# Reshaping an antibody against a YdhG-like protein

Our starting design was an antibody Fv, modelled with both chains against a YdhG-like domain-containing protein from unclassified Candidatus Saccharibacteria.

The target: MHPLRPKVENIDEYLKLFPSDTQEKLEQIRTLIKESAPDTTETISYAIPCYKLGKKPVIYFAGYEKHVGIYPLPHNIDEAFEKELSSYVAGKGTLKFMLDQPLPIALIKKVILHKYAEAARNT

The starting Fv: VH: EVQLVESGGGLVQPGGSLRLSCAASGYDLEFSEVNWVRQAPGKGLEWVGRIITIIGLTQYSGKFKGRFTISADTSKNTAYLQMNSLRAEDTAVYYCAREADDDTTALSVWGQGTLVTVSS VL: DIQMTQSPSSLSASVGDRVTITCRSSQSLTNSSGNNYLEWYQQKPGKAPKLLIYKGSTLQSGVPSRFSGSGSGTDFTLTISSLQPEDFATYYCFQTYLHPYTFGQGTKVEIK

Modelled complex:
Amino acid sequence: MHPLRPKVENIDEYLKLFPSDTQEKLEQIRTLIKESAPDTTETISYAIPCYKLGKKPVIYFAGYEKHVGIYPLPHNIDEAFEKELSSYVAGKGTLKFMLDQPLPIALIKKVILHKYAEAARNT
Amino acid sequence: EVQLVESGGGLVQPGGSLRLSCAASGYDLEFSEVNWVRQAPGKGLEWVGRIITIIGLTQYSGKFKGRFTISADTSKNTAYLQMNSLRAEDTAVYYCAREADDDTTALSVWGQGTLVTVSS
Amino acid sequence: DIQMTQSPSSLSASVGDRVTITCRSSQSLTNSSGNNYLEWYQQKPGKAPKLLIYKGSTLQSGVPSRFSGSGSGTDFTLTISSLQPEDFATYYCFQTYLHPYTFGQGTKVEIK
């Protein structure tokens, strides 16, 4: 089911659209991005949270009824990293993390660092 | 230059199907979104739906009851509107339009439109 | 769904007239931060719509300053301070606050 949500201007407003359990997981992801990619700025792009390095998007994330998502998949990763991600890959560009499970913090941080490096190389 | 170009309109019989294309240029559709808006002859504008390509999210006006499907092929930088079970009331010019990536969130770029005529 | 009602449906005016078009929504388009998710579009016959105003009152780049938008909540207004020959067109309001997004029925501005 696709979410139906009012338009928001920033991540604080976005978080308030969700139940507290979902807010907590979204806030964990937000915190990891701020810690791992400190030169990025937070915004809303296409109705979902986004962090940019200058004008370049680094990472998007969103809340859903039963999961949270991180977008897009990291590029140019080795087989070991690909295997770590494989159980979380959904569709063609999504990392999906179920709300009834703890977030894999170390793995998500690894994804953020990789995507931050991708954006920095393409300046 | 950012551009959108619709194609695929034409004459189709009631109950038929038609697939419209929206070719994007000057930007990467993977990191963007596309709206479909239609206008029946002599009538007002009607939002059909959109795709936010990076997350694969589609949203529709409920008026179409699942008869229309929006998709995208990022390798071709093209969005699609698949229309099935067409009715005379679906006769319209179909536009694609995008929200700007930045702070505006408004439909600042429009294609020229493609005419779909549903007639016996 | 949010219904959008424009008034008037049509009007006749002369060059130089002040023109006011209103748009009323069935529920508020103002979020908790005070941002208005209402846009105004101009459309001439045979052409795609053109964005004039977004967020209720912000003028799109390249749009003449004789166009202005005002209002909040459920009541919004587009004003053309001195109508020009190129302004004879149909005007639409559009809300992007909640899905599905919806247009007003349009206001046709004609030559008197």

Numbering here runs sequentially along each chain. The light chain lay along the target's N-terminal loop, reaching Lys7, Glu9 and the helical Glu13. The heavy chain gathered around the target's loop residue Tyr46 and the strand residues Ile48, Tyr60 and Tyr71.

Nothing was measured: every structure was predicted, and every effect came from comparing computed interfaces. Each round edited the best design so far, which we will call the template.

## Round 1

For the binder carrying light-chain Asn31 to Thr and Gly56 to Ala, predicted association was favored over the starting design. Both edits entered the template.

In CDR-L1, Asn31 had hydrogen-bonded to the target's Glu13. Threonine instead bonded to Glu9 and packed against it and Lys7, while light-chain Ser32 picked up Glu13. Light-chain Asn35 also gained a bond to Glu9, although light-chain Lys55 lost its salt bridge there. Position 56, in CDR-L2, had no lasting contact either way. The rearranged bonding plausibly helped, but the edits were not tested apart.

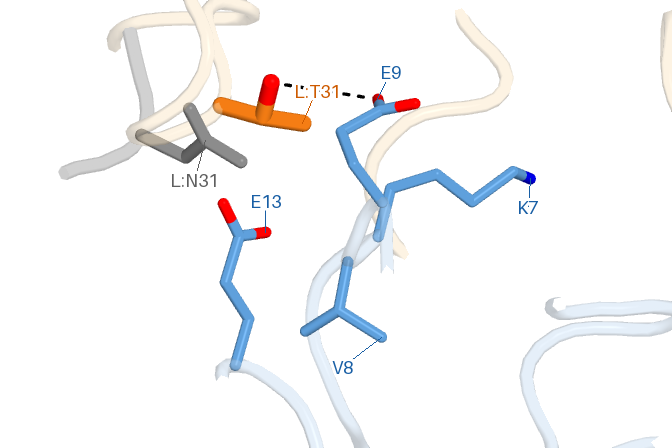
Light-chain Asn31 to Thr, with the old side chain gray, the new one orange, and the target's Lys7, Val8, Glu9 and Glu13 blue. These views use one predicted model apiece and draw its polar contacts as dashes; some don't hold up in repeat predictions, and the text doesn't count them.

## Round 2

Under heavy-chain Phe31 to Tyr and Ser32 to Pro, with light-chain Ser32 to Thr, predicted affinity held steady. We kept the template.

In CDR-H1, Phe31 had only grazed the target's Tyr46; tyrosine made a backbone hydrogen bond to it and packed against Pro57. The neighboring proline, like serine, hardly reached Tyr46. The light-chain threonine preserved the bond to Glu13. So added contact brought no net benefit.

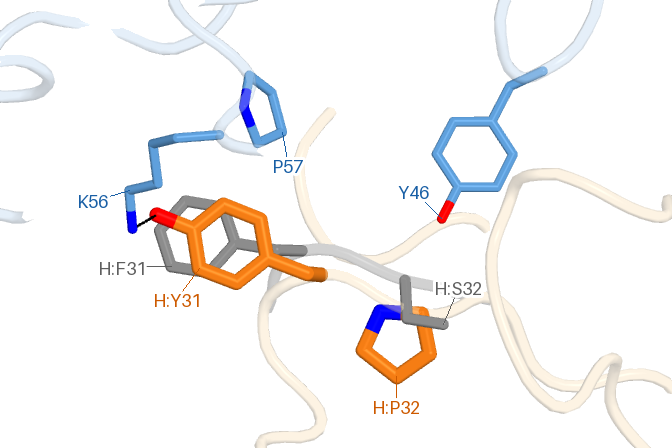
Heavy-chain Phe31 to Tyr and Ser32 to Pro, with the target's Tyr46, Lys56 and Pro57.

## Round 3

The variant with light-chain Thr30 to Gln and Ser32 to Leu, modelled with the target, was seemingly a much stronger binder. It became the template.

Position 30 stayed off the target. At position 32, a hydrogen bond to the target's Glu13 gave way to packing, and light-chain Ser33 added a backbone bond to that glutamate. Remember that glutamate has a hydrocarbon stem beneath its charge. Leucine may have covered that stem while its neighbor supplied the polar bonds, though Gln30 could also have contributed.

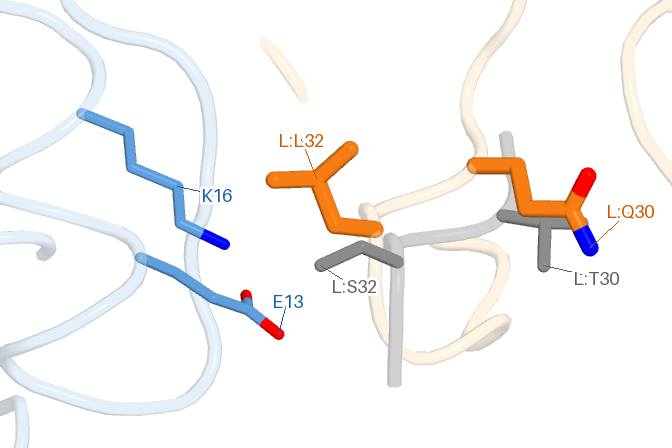
Light-chain Ser32 to Leu and Thr30 to Gln, beside the target's Glu13 and Lys16.

## Round 4

When we made heavy-chain Asp103 to Gly and light-chain Leu32 to Ile, predicted binding went down. Neither edit was kept.

Isoleucine still packed on the target's Glu13, and position 103, in CDR-H3, had no stable contact before or after. The contacts did not explain the drop. Glycine may have loosened its loop, or isoleucine's earlier branching may have fitted less well.

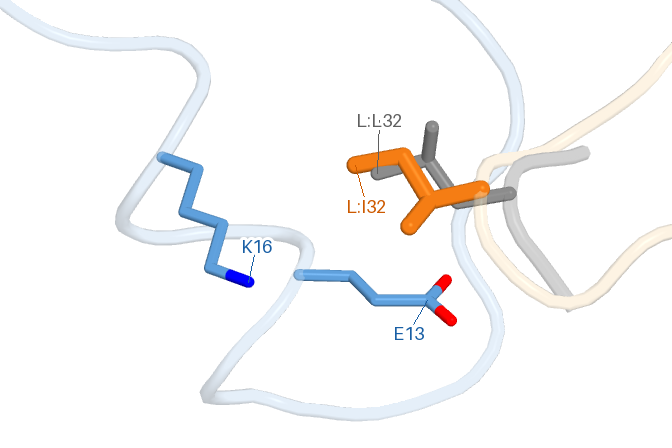
Light-chain Leu32 to Ile, beside the target's Glu13 and Lys16.

## Round 5

From what the model said, heavy-chain Ile52 to Gly, Leu57 to Phe and Asp103 to Tyr likely diminished binding. The template stood.

In CDR-H2, phenylalanine kept leucine's contact with the target's His2 and added Ile48 and Tyr71. But Gly52 all but gave up isoleucine's packing on the target's Tyr46, and Tyr103 merely brushed its Thr43. Smaller contacts shifted elsewhere. Removing a side chain beside the Tyr46 ring may have outweighed the gains.

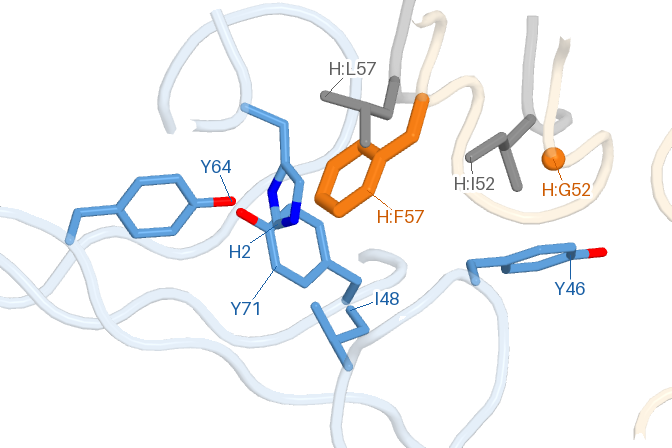
Heavy-chain Leu57 to Phe and Ile52 to Gly, with the target's His2, Tyr46, Ile48, Tyr64 and Tyr71.

## Round 6

With heavy-chain Thr105 to Gln and light-chain Leu98 to Ile, computed association was on par with the template, which stayed.

Glutamine just reached the target's Lys7, where threonine had no steady contact. In CDR-L3, isoleucine held the target's Arg5 and Pro6 but released Leu4, a contact that seemed dispensable here.

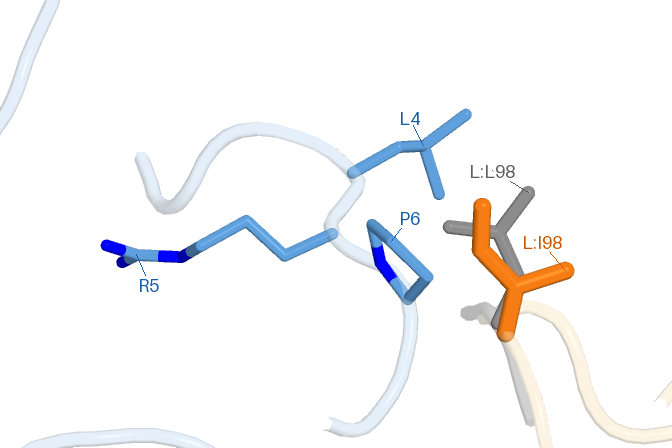
Light-chain Leu98 to Ile, along the target's Leu4, Arg5 and Pro6.

## Round 7

Under heavy-chain Asp102 to Lys and light-chain Pro100 to Gln, predicted affinity fell sharply. Both were dropped.

Asp102, in CDR-H3, had packed on the target's Ser45 and formed a salt bridge with its Lys52. The new lysine packed on Tyr46 but put positive charge close to Lys52. Trading attraction for repulsion was the likeliest cause. The light-chain edit also removed a faint touch on the target's Leu4, and nearby packing thinned.

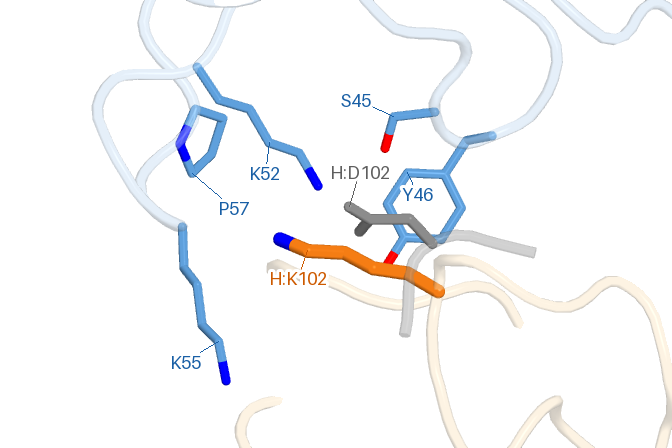
Heavy-chain Asp102 to Lys, among the target's Ser45, Tyr46, Lys52, Lys55 and Pro57.

## Round 8

Heavy-chain Ser32 to Asp and Asp103 to Ala, with light-chain Leu32 to His, gave what was modelled as a weaker binder. The template was unchanged.

Histidine packed on the target's Glu13, as leucine had. Heavy-chain position 32 still skimmed the target's Tyr46, and position 103 remained out of contact. Again, the contacts offered no explanation.

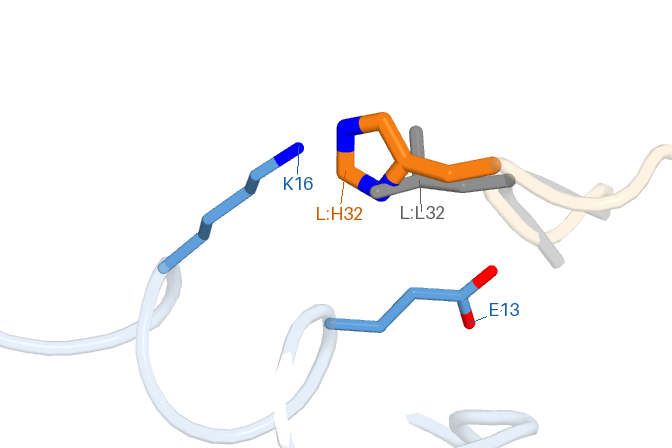
Light-chain Leu32 to His, beside the target's Glu13 and Lys16.

## Round 9

When we made heavy-chain Ile52 to Met and Asp103 to Trp, predicted binding went down steeply. We discarded both.

Methionine kept the packing on the target's Tyr46, and tryptophan found no steady partner, so no lost contact accounted for this. Notice, though, that glycine, tyrosine, alanine and tryptophan at 103 had all appeared in poorer designs. The aspartate might support its loop's shape, but it never changed alone.

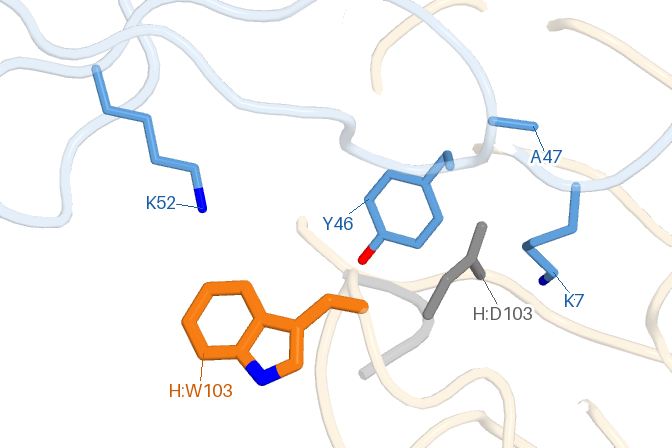
Heavy-chain Asp103 to Trp, with the target's Lys7, Tyr46, Ala47 and Lys52.

## Round 10

According to the model, light-chain Ser33 to Arg and Tyr101 to Leu likely diminished binding greatly. The template remained.

Arginine still packed on the target's Glu9 and replaced serine's hydrogen bonds to Glu13 with a salt bridge. Leucine lost tyrosine's faint touch on the target's Lys7. The whole pose shifted: the heavy chain gained contacts with the target's Pro72 and His75, while light-chain Leu32, Tyr97 and Leu98 lost contacts with Glu13, Lys7 and Pro6, respectively. Arginine's charge suited the site, but perhaps its length did not.

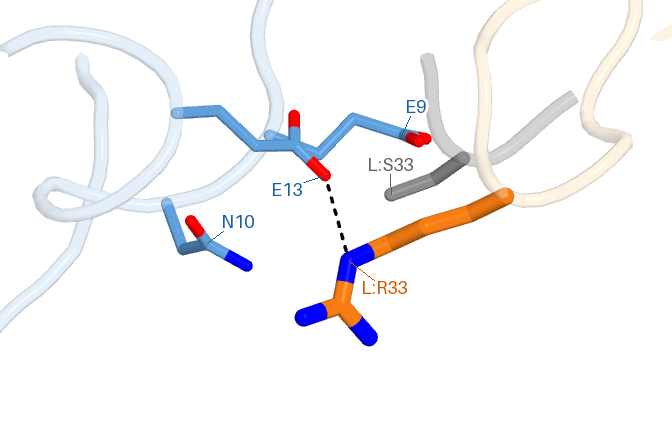
Light-chain Ser33 to Arg, facing the target's Glu9, Asn10 and Glu13.

## Round 11

For the binder carrying heavy-chain Ile55 to Thr and light-chain Leu32 to Tyr, predicted association matched the template, so we did not switch.

The smaller threonine kept the target's Tyr71 but let go of Tyr60, which heavy-chain Phe31 picked up. Tyrosine packed on the target's Glu13 like leucine, although light-chain Ser33 lost some contacts. Gains and losses may have cancelled, and leucine was evidently not the only workable choice.

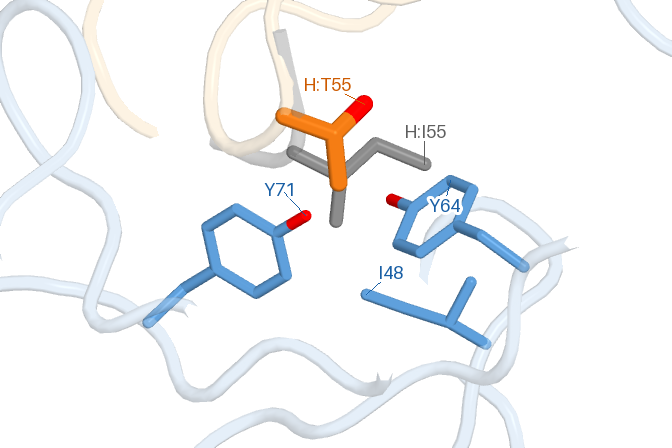
Heavy-chain Ile55 to Thr, with the old binder laid onto the new pose, near the target's Ile48, Tyr64 and Tyr71.

## Round 12

Under light-chain Thr31 to Asn and Tyr97 to Gln, computed affinity went down. Neither went forward.

Asparagine kept the bond to the target's Glu9 and the packing on Lys7, and added a bond to the Lys7 backbone. In CDR-L3, however, Tyr97 had packed on the target's Pro6 and Lys7 and bonded backbone to backbone with Lys7. Glutamine only grazed that stretch, and neighboring packing fell away. Aromatic rings sit well against proline, so losing this one was the more plausible cost.

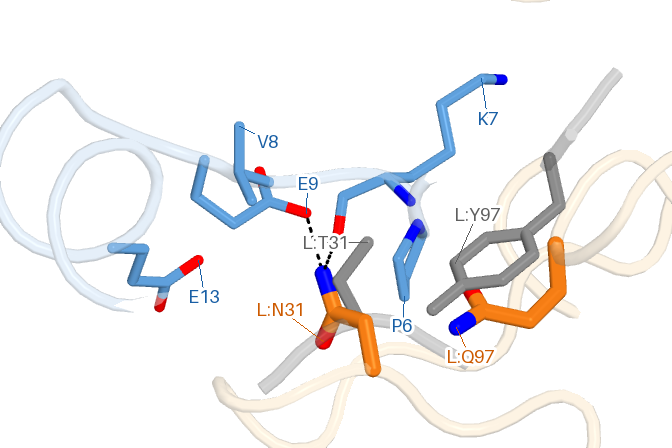
Light-chain Thr31 to Asn and Tyr97 to Gln, with the target's Pro6, Lys7, Val8, Glu9 and Glu13.

## Round 13

The variant with heavy-chain Ile55 to Leu, plus light-chain Thr96 to Asn and Leu98 to Ile, was seemingly a stronger binder in the model. All three joined the template.

Leu55 kept the target's Tyr60 and Tyr71 and also reached Tyr46 and Ile48. Branching farther from the backbone may have let it fill this hydrophobic patch better. Asn96 kept only the backbone bond to the target's Lys7, light-chain Thr31 stopped packing there, and Ile98 again released Leu4. Since the light chain shed contacts, Leu55 was the likeliest contributor, though never isolated.

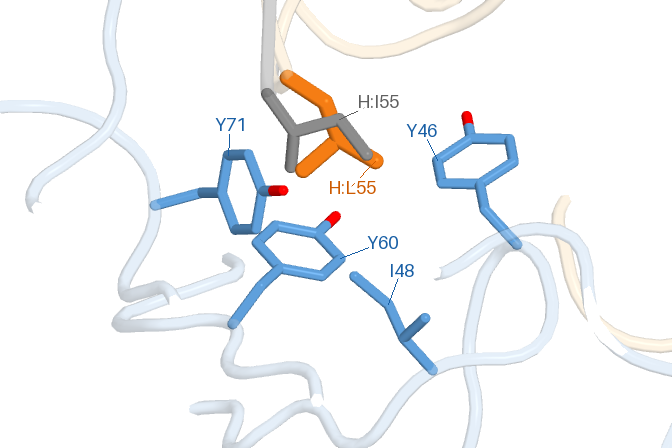
Heavy-chain Ile55 to Leu, among the target's Tyr46, Ile48, Tyr60 and Tyr71.

## Round 14

When we made heavy-chain Glu30 to Asp and Ile52 to Thr, predicted binding dropped a long way. We stayed with the template.

Position 30 had no persistent contact in either form, and threonine still packed on the target's Tyr46. The contacts left this unexplained, although a smaller, more polar side chain may cover that ring less well.

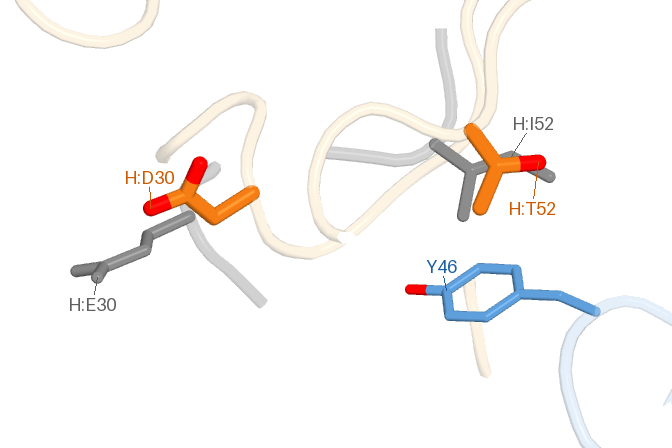
Heavy-chain Ile52 to Thr and Glu30 to Asp, with the target's Tyr46.

## Round 15

By the model's account, heavy-chain Ile52 to Thr with light-chain Asn35 to Thr likely weakened binding. Both were set aside.

Thr52 again packed on the target's Tyr46, to which heavy-chain Phe31 gained a backbone bond. Light-chain Thr35 still touched the target's Glu9 but lost asparagine's hydrogen bond, and light-chain Thr31 lost its own. Leaving that carboxylate with fewer partners may have added to any cost at position 52.

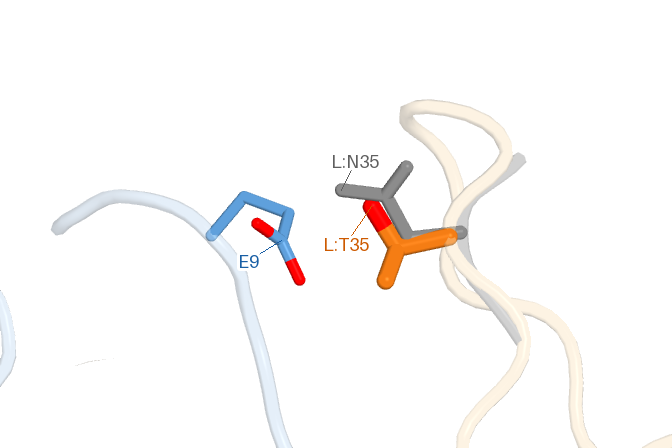
Light-chain Asn35 to Thr, beside the target's Glu9.

## Round 16

For the binder carrying heavy-chain Ile52 to Thr, Thr53 to Val and Ile54 to Lys, predicted association was strongly disfavored. The template held.

Thr52 stayed on the target's Tyr46, and position 53 stayed clear of the target. Ile54 had packed on the target's Pro57 and Tyr60; lysine abandoned both and scarcely met Tyr46. A charged side chain probably suited this nonpolar patch poorly, and new contacts with the target's Lys7 did not compensate.

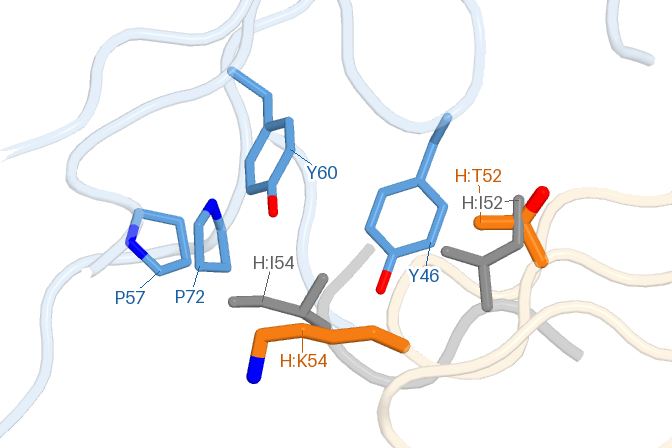
Heavy-chain Ile54 to Lys and Ile52 to Thr, with the target's Tyr46, Pro57, Tyr60 and Pro72.

## The best design

The round 13 design came out best, with a confidently modelled interface and far stronger predicted binding than the start. It carried heavy-chain Ile55 to Leu, and light-chain Thr30 to Gln, Asn31 to Thr, Ser32 to Leu, Gly56 to Ala, Thr96 to Asn and Leu98 to Ile.

Its sequence: VH: EVQLVESGGGLVQPGGSLRLSCAASGYDLEFSEVNWVRQAPGKGLEWVGRIITILGLTQYSGKFKGRFTISADTSKNTAYLQMNSLRAEDTAVYYCAREADDDTTALSVWGQGTLVTVSS VL: DIQMTQSPSSLSASVGDRVTITCRSSQSLQTLSGNNYLEWYQQKPGKAPKLLIYKASTLQSGVPSRFSGSGSGTDFTLTISSLQPEDFATYYCFQNYIHPYTFGQGTKVEIK

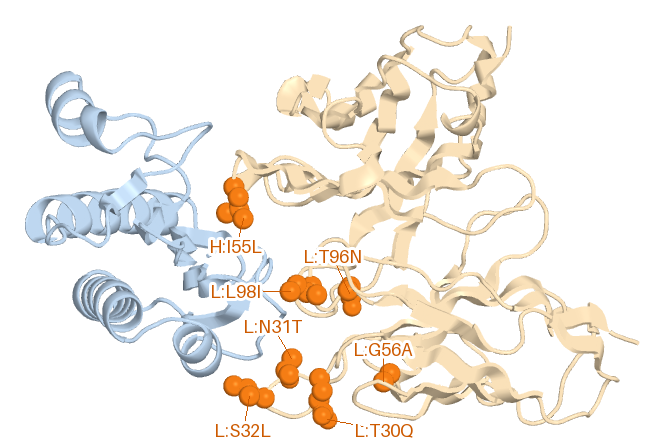
The whole final complex, target pale blue and binder pale orange, with side chains that differ from the start as orange spheres.

## What this target wants

Because edits always came in groups, these preferences are inferences. Over the target's Tyr46, Ile48, Pro57, Tyr60 and Tyr71, the predictions favored branched hydrophobic side chains: heavy-chain Ile52, Ile54 and Leu55. Opposite the target's Lys52, they favored a negative charge, supplied by heavy-chain Asp102.

Around the target's Glu9 and Glu13, they favored neutral hydrogen-bond donors, light-chain Thr31, Ser33, Asn35 and Tyr37, with light-chain Leu32 packing alongside. At the target's Pro6 and Lys7, they favored the ring and backbone bond of light-chain Tyr97.

The predictions counseled against lysine at heavy-chain 54 or 102, arginine at light-chain 33, and stripping hydrogen bonds from the target's Glu9. They also favored leaving heavy-chain Ile52 and Asp103 alone: every design that changed either fared worse, even though the aspartate made no steady contact with the target.